Interviewer: A tryptophan on one of the target's helices lies against both helices of the starting binder. What are these proteins?

The target, a bacterial STAS/SEC14 domain-containing protein: MPIQLIEENGGKLLVVHVSGKLVKADYEHFVPEFERLVSQHGKLRLLFDMTDFHGWEASAAWEDFKFGIEHFADIDRLAMVGDRQWQHCMAIFCKPFTKAMVRYFEQADAAEAQKWLNDA

The starting design, a 79-residue minibinder: HKKLRKRRKKLRKKLKVAEPELYQAEEEFWDHIDKMEAGEEGEEAEKKMLKLFKKLYKAKKKVFNIVMKIRRIEALLNQ

Predicted structure:
Amino acid sequence: MPIQLIEENGGKLLVVHVSGKLVKADYEHFVPEFERLVSQHGKLRLLFDMTDFHGWEASAAWEDFKFGIEHFADIDRLAMVGDRQWQHCMAIFCKPFTKAMVRYFEQADAAEAQKWLNDA
Amino acid sequence: HKKLRKRRKKLRKKLKVAEPELYQAEEEFWDHIDKMEAGEEGEEAEKKMLKLFKKLYKAKKKVFNIVMKIRRIEALLNQ
């Protein structure tokens, strides 16, 4: 499955495992689930696991951008876990487009990402 | 509210010009990422990635700023 969602910490932490290439239809599933959790809990913390991720189709990247604008203030912390340089670049340059605290973690440091997302 | 709706209309016109530019920058960047994931490597591939990413970032910033201005106007119109 291109997007696998796991709820943790009573639904306040959303773990998002992406695999392969994301298409527009993937956002049609992801966005309603994200919005349900925001409705229930307020600001969420997200782990975005990119280690099997091959990028966005342009239409999906467009949906992701719109999603980020719509939910500009709905994410408290965003951990981006990756293993390729373009993924690190994305993490650095997404910061101006969200109110979330954004940190990039290499795949080897995924446990640190989890700990950071569970900190007070 | 007449002045706010007129400003929103102007911003929506600017957005219609900026959005296709962002979409094109997205296509160029992700097409290049596809080539890199398929095996295109080295200094030239990385230079091109950074060039395309800078173009994408500028286009994203332009659209983002317009949309945030529109959202502010919409919040005022709902008061």
């Amino acid at each position: 499955m291109p997007i696998q969602l796991i709820e943790e910490n009573g639904g306040k932490l959303l773990v998002v495992h992406v695999s392969g290439k994301l298409v527009k239809a993937d956002y049609e599933h992801f966005v309603p689930e994200f919005e349900r959790l925001v409705s229930q809990h307020g600001k969420l913390r997200l782990l975005f696991d990119m280690t099997d991720f091959h990028g966005w189709e342009a239409s999906a990247a467009w949906e992701d951008f719109k999603f980020g604008i719509e939910h500009f203030a709905d994410i408290d912390r965003l951990a981006m876990v990756g293993d390729r340089q373009w993924q690190h670049c994305m993490a650095i340059f997404c910061k101006p487009f969200t109110k979330a605290m954004v940190r990039y973690f290499e795949q080897a440091d995924a446990a640190e990402a989890q700990k950071w997302l569970n900190d007070a | 509210h007449k002045k706010l709706r007129k400003r929103r209309k102007k911003l929506r016109k600017k957005l219609k010009v900026a959005e296709p530019e962002l979409y094109q920058a997205e296509e160029e960047f992700w097409d290049h990422i596809d080539k890199m994931e398929a095996g295109e490597e080295g200094e030239e591939a990385e230079k091109k990635m950074l060039k395309l990413f800078k173009k994408l970032y500028k286009a994203k910033k332009k659209v983002f700023n317009i949309v945030m201005k529109i959202r502010r106007i919409e919040a005022l119109l709902n008061q």

Designer: That residue is the target's Trp86, part of a site rich in aromatic side chains. Every structure and outcome here is a computed prediction, with no assay behind it. Each round makes replacements in the best binder so far, the parent.

Interviewer: On the binder's second helix, Lys60 touches the target's Phe65 and Phe97, while Phe64 meets those plus Ile69 and Phe72. Do K60I and F64L improve, impair or maintain binding?

Designer: They likely impair it severely. No reliable bound arrangement emerges, so new contacts can't be read. Leucine may fill the aromatic patch poorly, but either replacement could be responsible. The starting design stays.

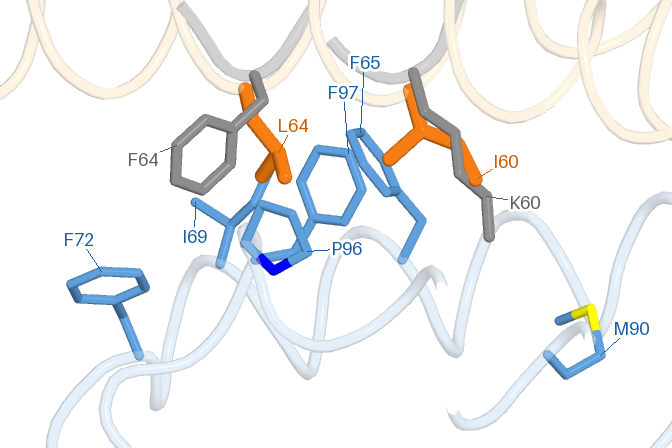
F64L and K60I overlaid on the parent's pose, with old side chains gray, new ones orange, and target residues including Phe65, Phe72 and Phe97 blue. Only one of the repeated predictions is pictured each time, with dashes for its possible hydrogen bonds; only those that persist from model to model count as bonds in the text.

Interviewer: Glu26, on the binder's first helix, rests against target Ala61, and Arg71, on the second, forms a salt bridge with target Glu70. Could E26L and R71K boost affinity?

Designer: Yes, they likely do, and this becomes the parent. Leu26 reaches target Trp62 as well as Ala61, while Lys71 keeps the bridge and adds target Ile69. Binder Tyr23 gains a hydrogen bond to the target's Ser59 backbone. Leucine plausibly suits its nonpolar neighbours better than a charge does, though the credit can't be divided.

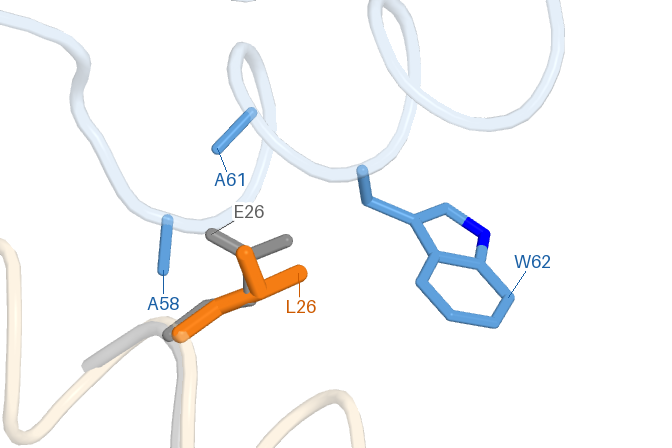
E26L beside target Ala58, Ala61 and Trp62.

Interviewer: In the binder's second helix, Phe53 lies on target Cys89, Met90 and Phe93, while Leu56 has no lasting target contact. If the parent acquires F53Y and L56I, which way does binding move?

Designer: Probably nowhere, so neither is kept. Tyr53 retains those neighbours and hydrogen-bonds to the target backbone at Trp86 and Met90, and Ile56 stays out of contact. The new bonds may only repay the cost of taking the hydroxyl out of water.

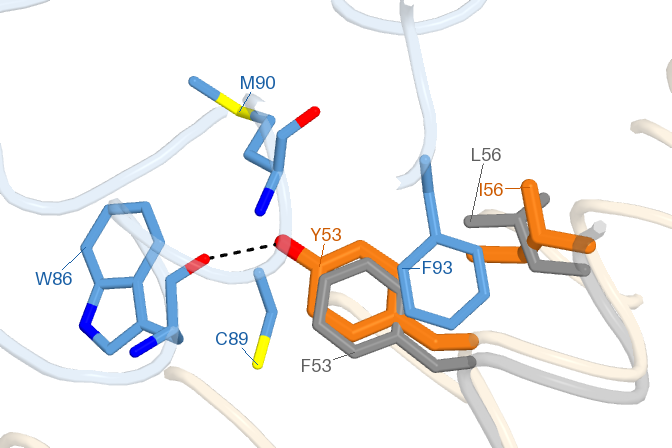
F53Y and L56I with target Trp86, Cys89, Met90 and Phe93.

Interviewer: The binder's first-helix Asp34 makes a salt bridge with target Lys21. What's the verdict on D34N together with F53Y?

Designer: Unfavourable, with weaker predicted binding. Tyr53 behaves as before, but Asn34 only grazes target Lys21 and His54. Since the previous round tolerates the tyrosine, the lost charge pair is the likelier cause.

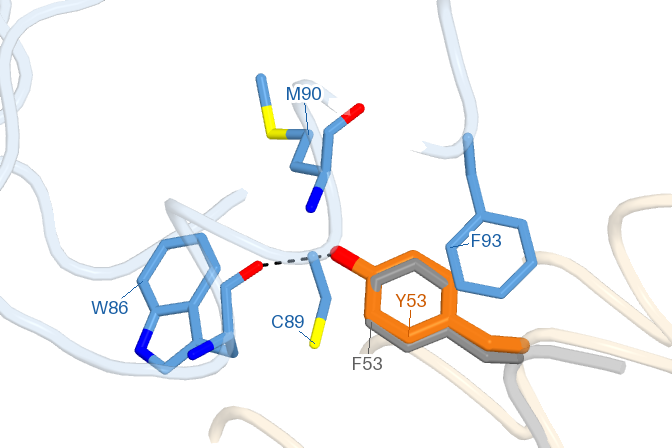
F53Y among target Trp86, Cys89, Met90 and Phe93.

Interviewer: On the second helix, binder Tyr57 covers target Phe93, Pro96 and Phe97, and binder Lys61 also leans on Phe97. What's your estimate for Y57R with K61E?

Designer: They likely impair binding greatly. Glu61 still meets Phe97, but Arg57 hardly engages that patch. Despite some gains elsewhere, the first helix also loses contacts with target Ser59 and Trp62. The new charged groups may be poor partners for such a nonpolar surface.

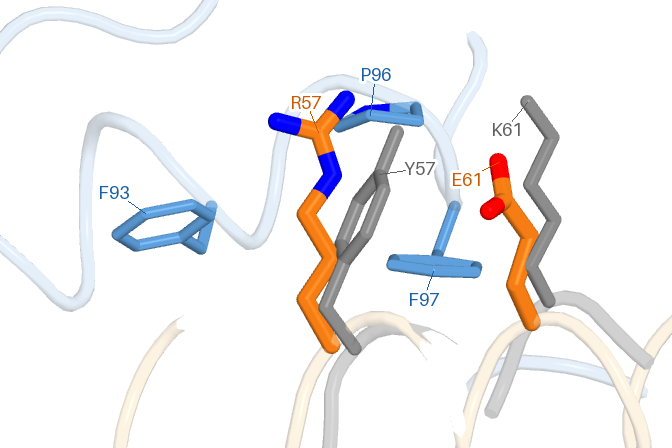
Y57R and K61E beside target Phe93, Pro96 and Phe97.

Interviewer: Binder Glu41 sits in a loop without a steady target partner, and second-helix Val67 touches target Ile69. Could E41S and V67A strengthen binding?

Designer: No, it likely stays level, and the parent stands. Ser41 remains uninvolved and Ala67 still reaches Ile69, which suggests that valine's extra bulk adds little.

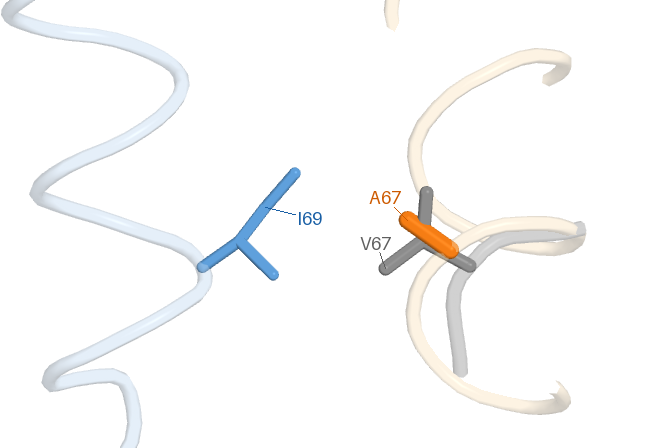
V67A next to target Ile69.

Interviewer: In the first helix, binder Tyr23 touches target Ala58, Ser59 and Trp62, with that backbone hydrogen bond, and binder Glu27 also meets Ala58. With Y23M and E27I, where does binding go?

Designer: Most likely it stays flat, so both are set aside. Met23 keeps only Trp62, and Ile27 still sits on Ala58. Either the tyrosine's extra contacts are dispensable or the more hydrophobic isoleucine compensates.

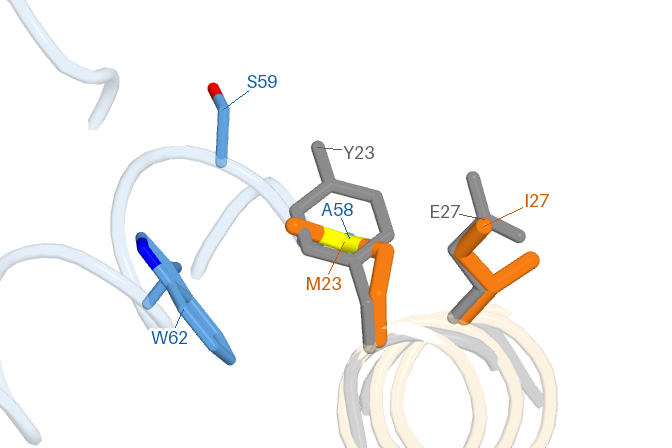
Y23M and E27I with target Ala58, Ser59 and Trp62.

Interviewer: The binder's first-helix Glu37 pairs with target Arg84 and hydrogen-bonds to His54 and Trp86. Its second-helix Val63 touches target Phe65. How do you judge E37Y with V63L?

Designer: Unfavourably: binding is expected to weaken. Tyr37 lies against the same partners and hydrogen-bonds to Arg84, Trp86 and the backbone of the target's own Phe53. Leu63 adds target Trp62. But the salt bridge goes, as do contacts from binder Trp30 to target Ala61 and binder Tyr57 to target Pro96. Those losses may outweigh the additions.

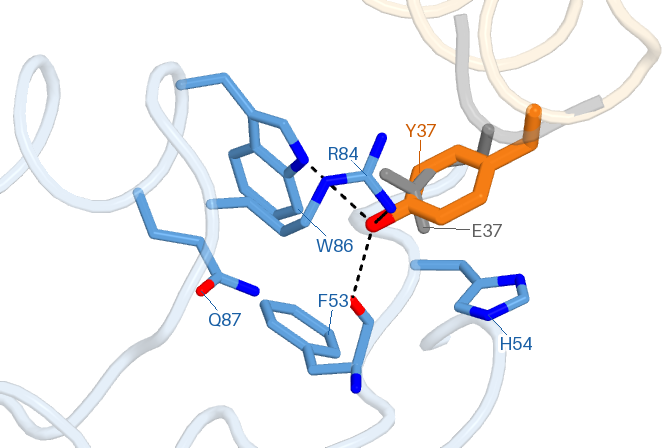
E37Y among target Phe53, His54, Arg84 and Trp86.

Interviewer: Binder Phe53 and Tyr57 together cover target Cys89, Met90, Phe93, Pro96 and Phe97. Would F53L and Y57H improve, impair or maintain binding?

Designer: Likely maintain it, leaving the parent in place. Leu53 keeps its neighbours and adds target Cys94, while His57 touches Cys94 and Phe97. Binder Met49 and Leu50 gain contacts as Trp30, Glu37 and Lys71 lose some, so the changes may cancel.

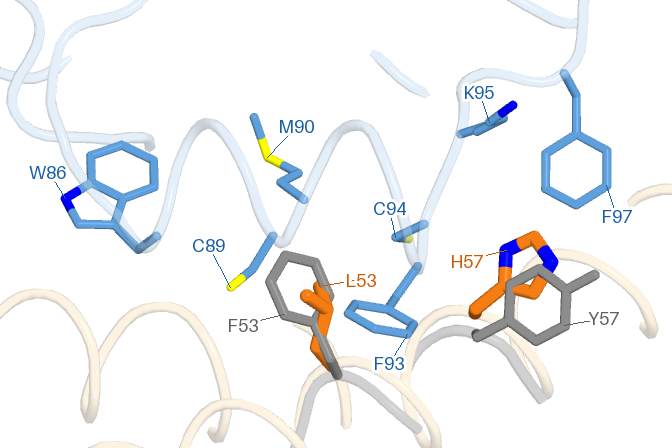
F53L and Y57H near target Cys89, Met90, Phe93, Cys94 and Phe97.

Interviewer: Binder Tyr23 still bonds to target Ser59, between Ala58 and Trp62, and binder Lys61 rests on target Phe97. Could Y23F and K61G raise affinity?

Designer: No, they likely reduce it sharply. Phe23 keeps only Trp62, Gly61 scarcely reaches Phe97, and binder Leu26, Glu27 and Trp30 all lose contacts. The Met23 variant gives up the same hydrogen bond without evident cost, so I suspect glycine, which removes the side chain and tends to destabilize helices.

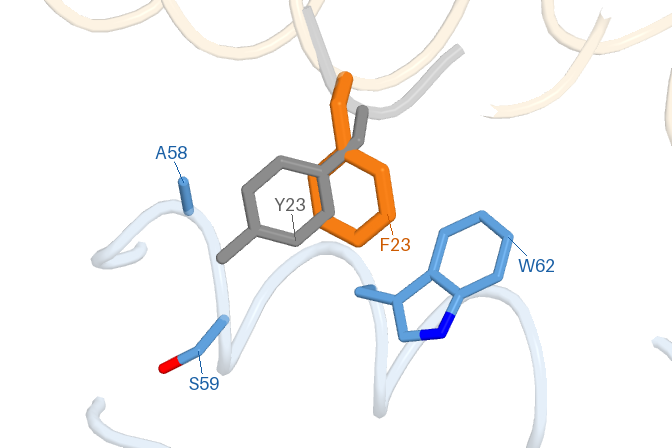
Y23F beside target Ala58, Ser59 and Trp62.

Interviewer: Binder Phe64 sits among target Phe65, Ile69, Phe72 and Phe97, while binder Lys71 touches Ile69 and pairs with target Glu70. Suppose the parent takes F64M and K71Y. Which way does binding move?

Designer: Steeply downward, most likely. The binder can't be placed with confidence, so contacts offer no explanation. Both variants lacking Phe64 fare this way, hinting that its ring matters, but each carries another replacement, and this one also removes a charge.

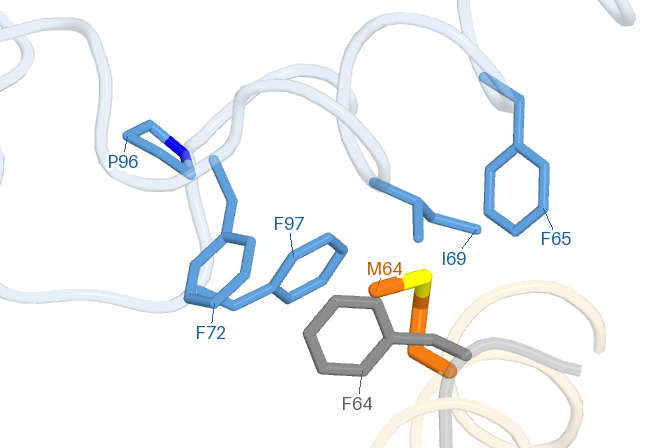
F64M with target Phe65, Ile69, Phe72 and Phe97.

Interviewer: The binder's first-helix Leu22 touches target Trp62 and Phe65, and its Lys61 lies against target Phe97. What's the verdict on L22A with K61M?

Designer: Favourable: predicted binding improves, and this is the new parent. Ala22 keeps only Trp62, while Met61 spans target Pro96 and Phe97. Methionine offers a long chain without lysine's charge, which plausibly suits that nonpolar loop, although the alanine may contribute too.

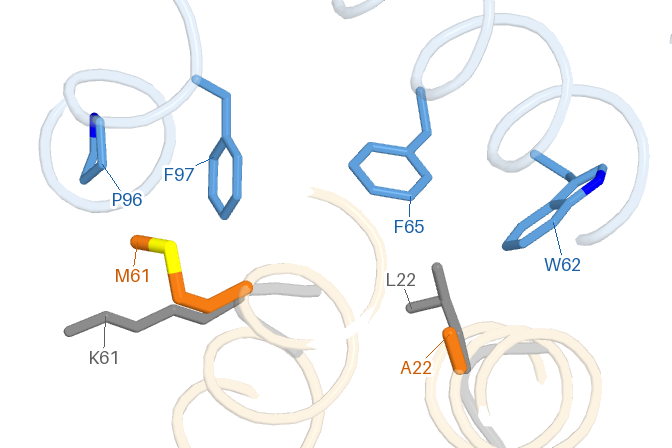
L22A and K61M with target Trp62, Phe65, Pro96 and Phe97.

Interviewer: On the second helix, binder Met49 meets target Trp86, and binder Tyr57 covers target Phe93, Pro96 and Phe97. What do you expect from M49L and Y57T?

Designer: Binding likely holds steady, and neither is adopted. Leu49 still meets Trp86. Thr57 keeps only Phe97, but binder Lys54 picks up Phe93, perhaps making up for the missing ring.

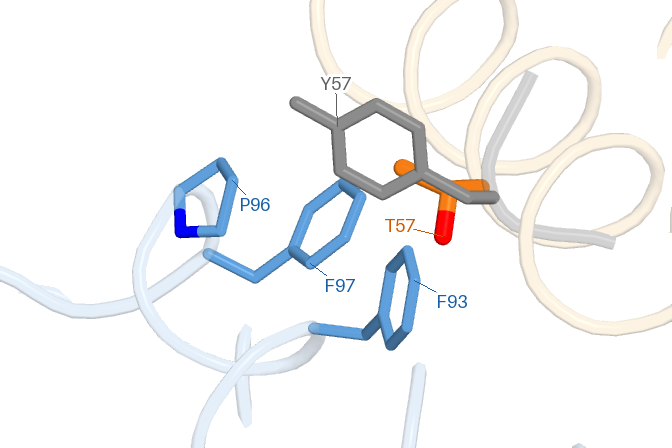
Y57T beside target Phe93, Pro96 and Phe97.

Interviewer: The binder's first-helix Ile33 touches target Trp86, and its Phe53 lies on target Cys89, Met90 and Phe93. Could I33Y and F53W boost binding?

Designer: No, they likely reduce it. Tyr33 touches target Gly55 instead, and Trp53 keeps only Phe93. Target Trp86 also loses its contact with binder Trp30 and its hydrogen bond with binder Glu37. The larger rings may crowd this region.

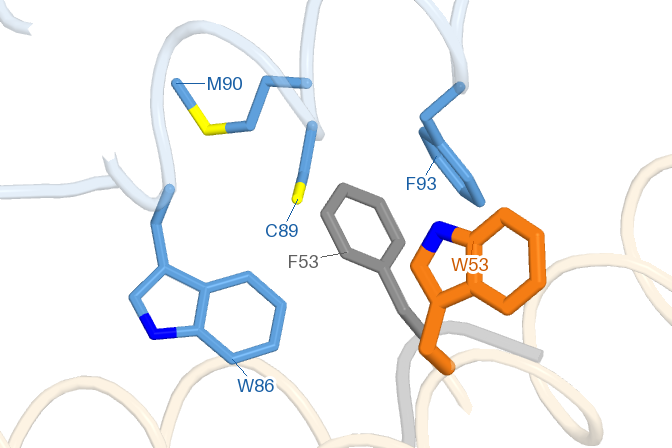
F53W among target Trp86, Cys89, Met90 and Phe93.

Interviewer: Binder Leu26 rests on target Ala61 and Trp62, and binder Phe53 has the partners just named. Where would L26Q and F53L take binding?

Designer: Probably nowhere, so the parent stays. Gln26 keeps the same contacts, suggesting that this position doesn't strictly need a hydrophobic residue. Leu53 lets go of target Met90, perhaps offset by binder Met49 and Leu50 reaching target Cys89.

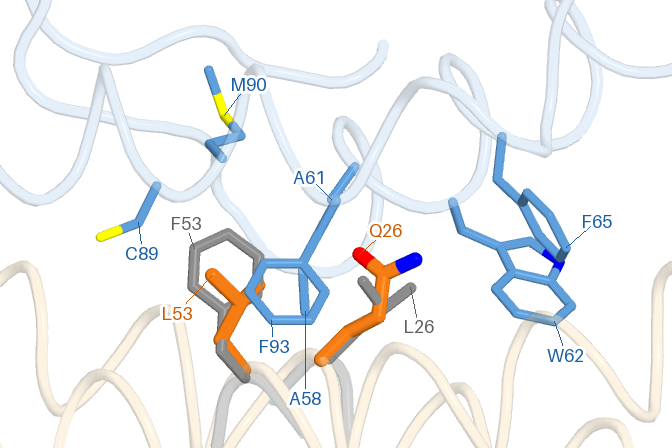
L26Q and F53L with target Ala61, Trp62, Cys89, Met90 and Phe93.

Interviewer: This parent still has Phe53 and Tyr57 over the target stretch from Cys89 to Phe97. What's the verdict on F53L and Y57H in this setting?

Designer: Favourable: modelled binding improves, and both are kept. Leu53 touches target Cys89 and Phe93. His57 retains target Phe93, Pro96 and Phe97 and adds a hydrogen bond to the Phe93 backbone. Binder Glu37, Glu46 and Met49 also gain contacts. The same pair comes out level before L22A and K61M, so those replacements may help the smaller side chains settle differently.

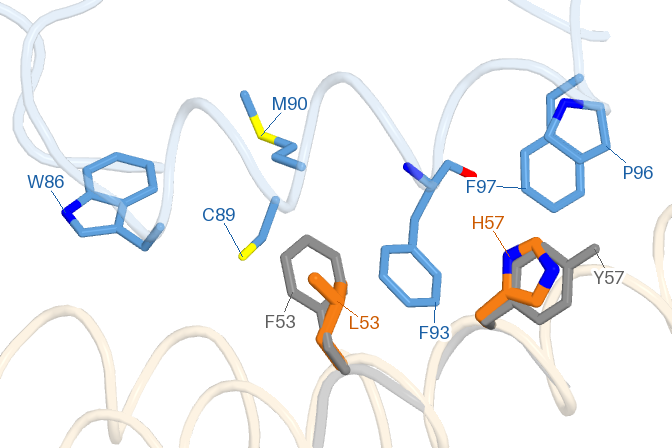
Y57H and F53L near target Cys89, Phe93, Pro96 and Phe97.

Interviewer: Which design comes out best overall?

Designer: That one, carrying L22A, E26L, F53L, Y57H, K61M and R71K. It is predicted to bind far better than the start, with a confidently modelled interface.

Its sequence: HKKLRKRRKKLRKKLKVAEPEAYQALEEFWDHIDKMEAGEEGEEAEKKMLKLLKKLHKAKMKVFNIVMKIKRIEALLNQ

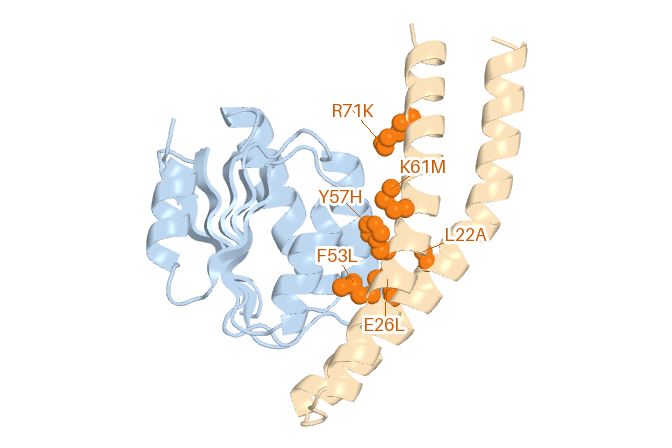
The whole final complex, with the target pale blue, the binder pale orange, and side chains that differ from the start as orange spheres.

Interviewer: So what does this target want from a binder?

Designer: The predictions favor a nonpolar face flanked by charge pairs. On the binder's first helix, Tyr23 and an uncharged residue at 26 meet target Trp62. Trp30, which is never varied, joins Ile33 against target Trp86, and acidic residues at 34 and 37 pair with target Lys21 and Arg84.

On the second helix, they favor leucine at 53, histidine at 57 and methionine at 61 in combination, covering target Phe93, Pro96 and Phe97. Binder Lys60 and Phe64 are best left against the target's phenylalanines, with a positive residue at 71 facing target Glu70.

Because the replacements come in pairs, the warnings are inferences. The predictions discourage removing the binder's salt bridges or its Phe64 ring, enlarging 33 and 53 together, combining Arg57 with Glu61, and putting glycine at 61.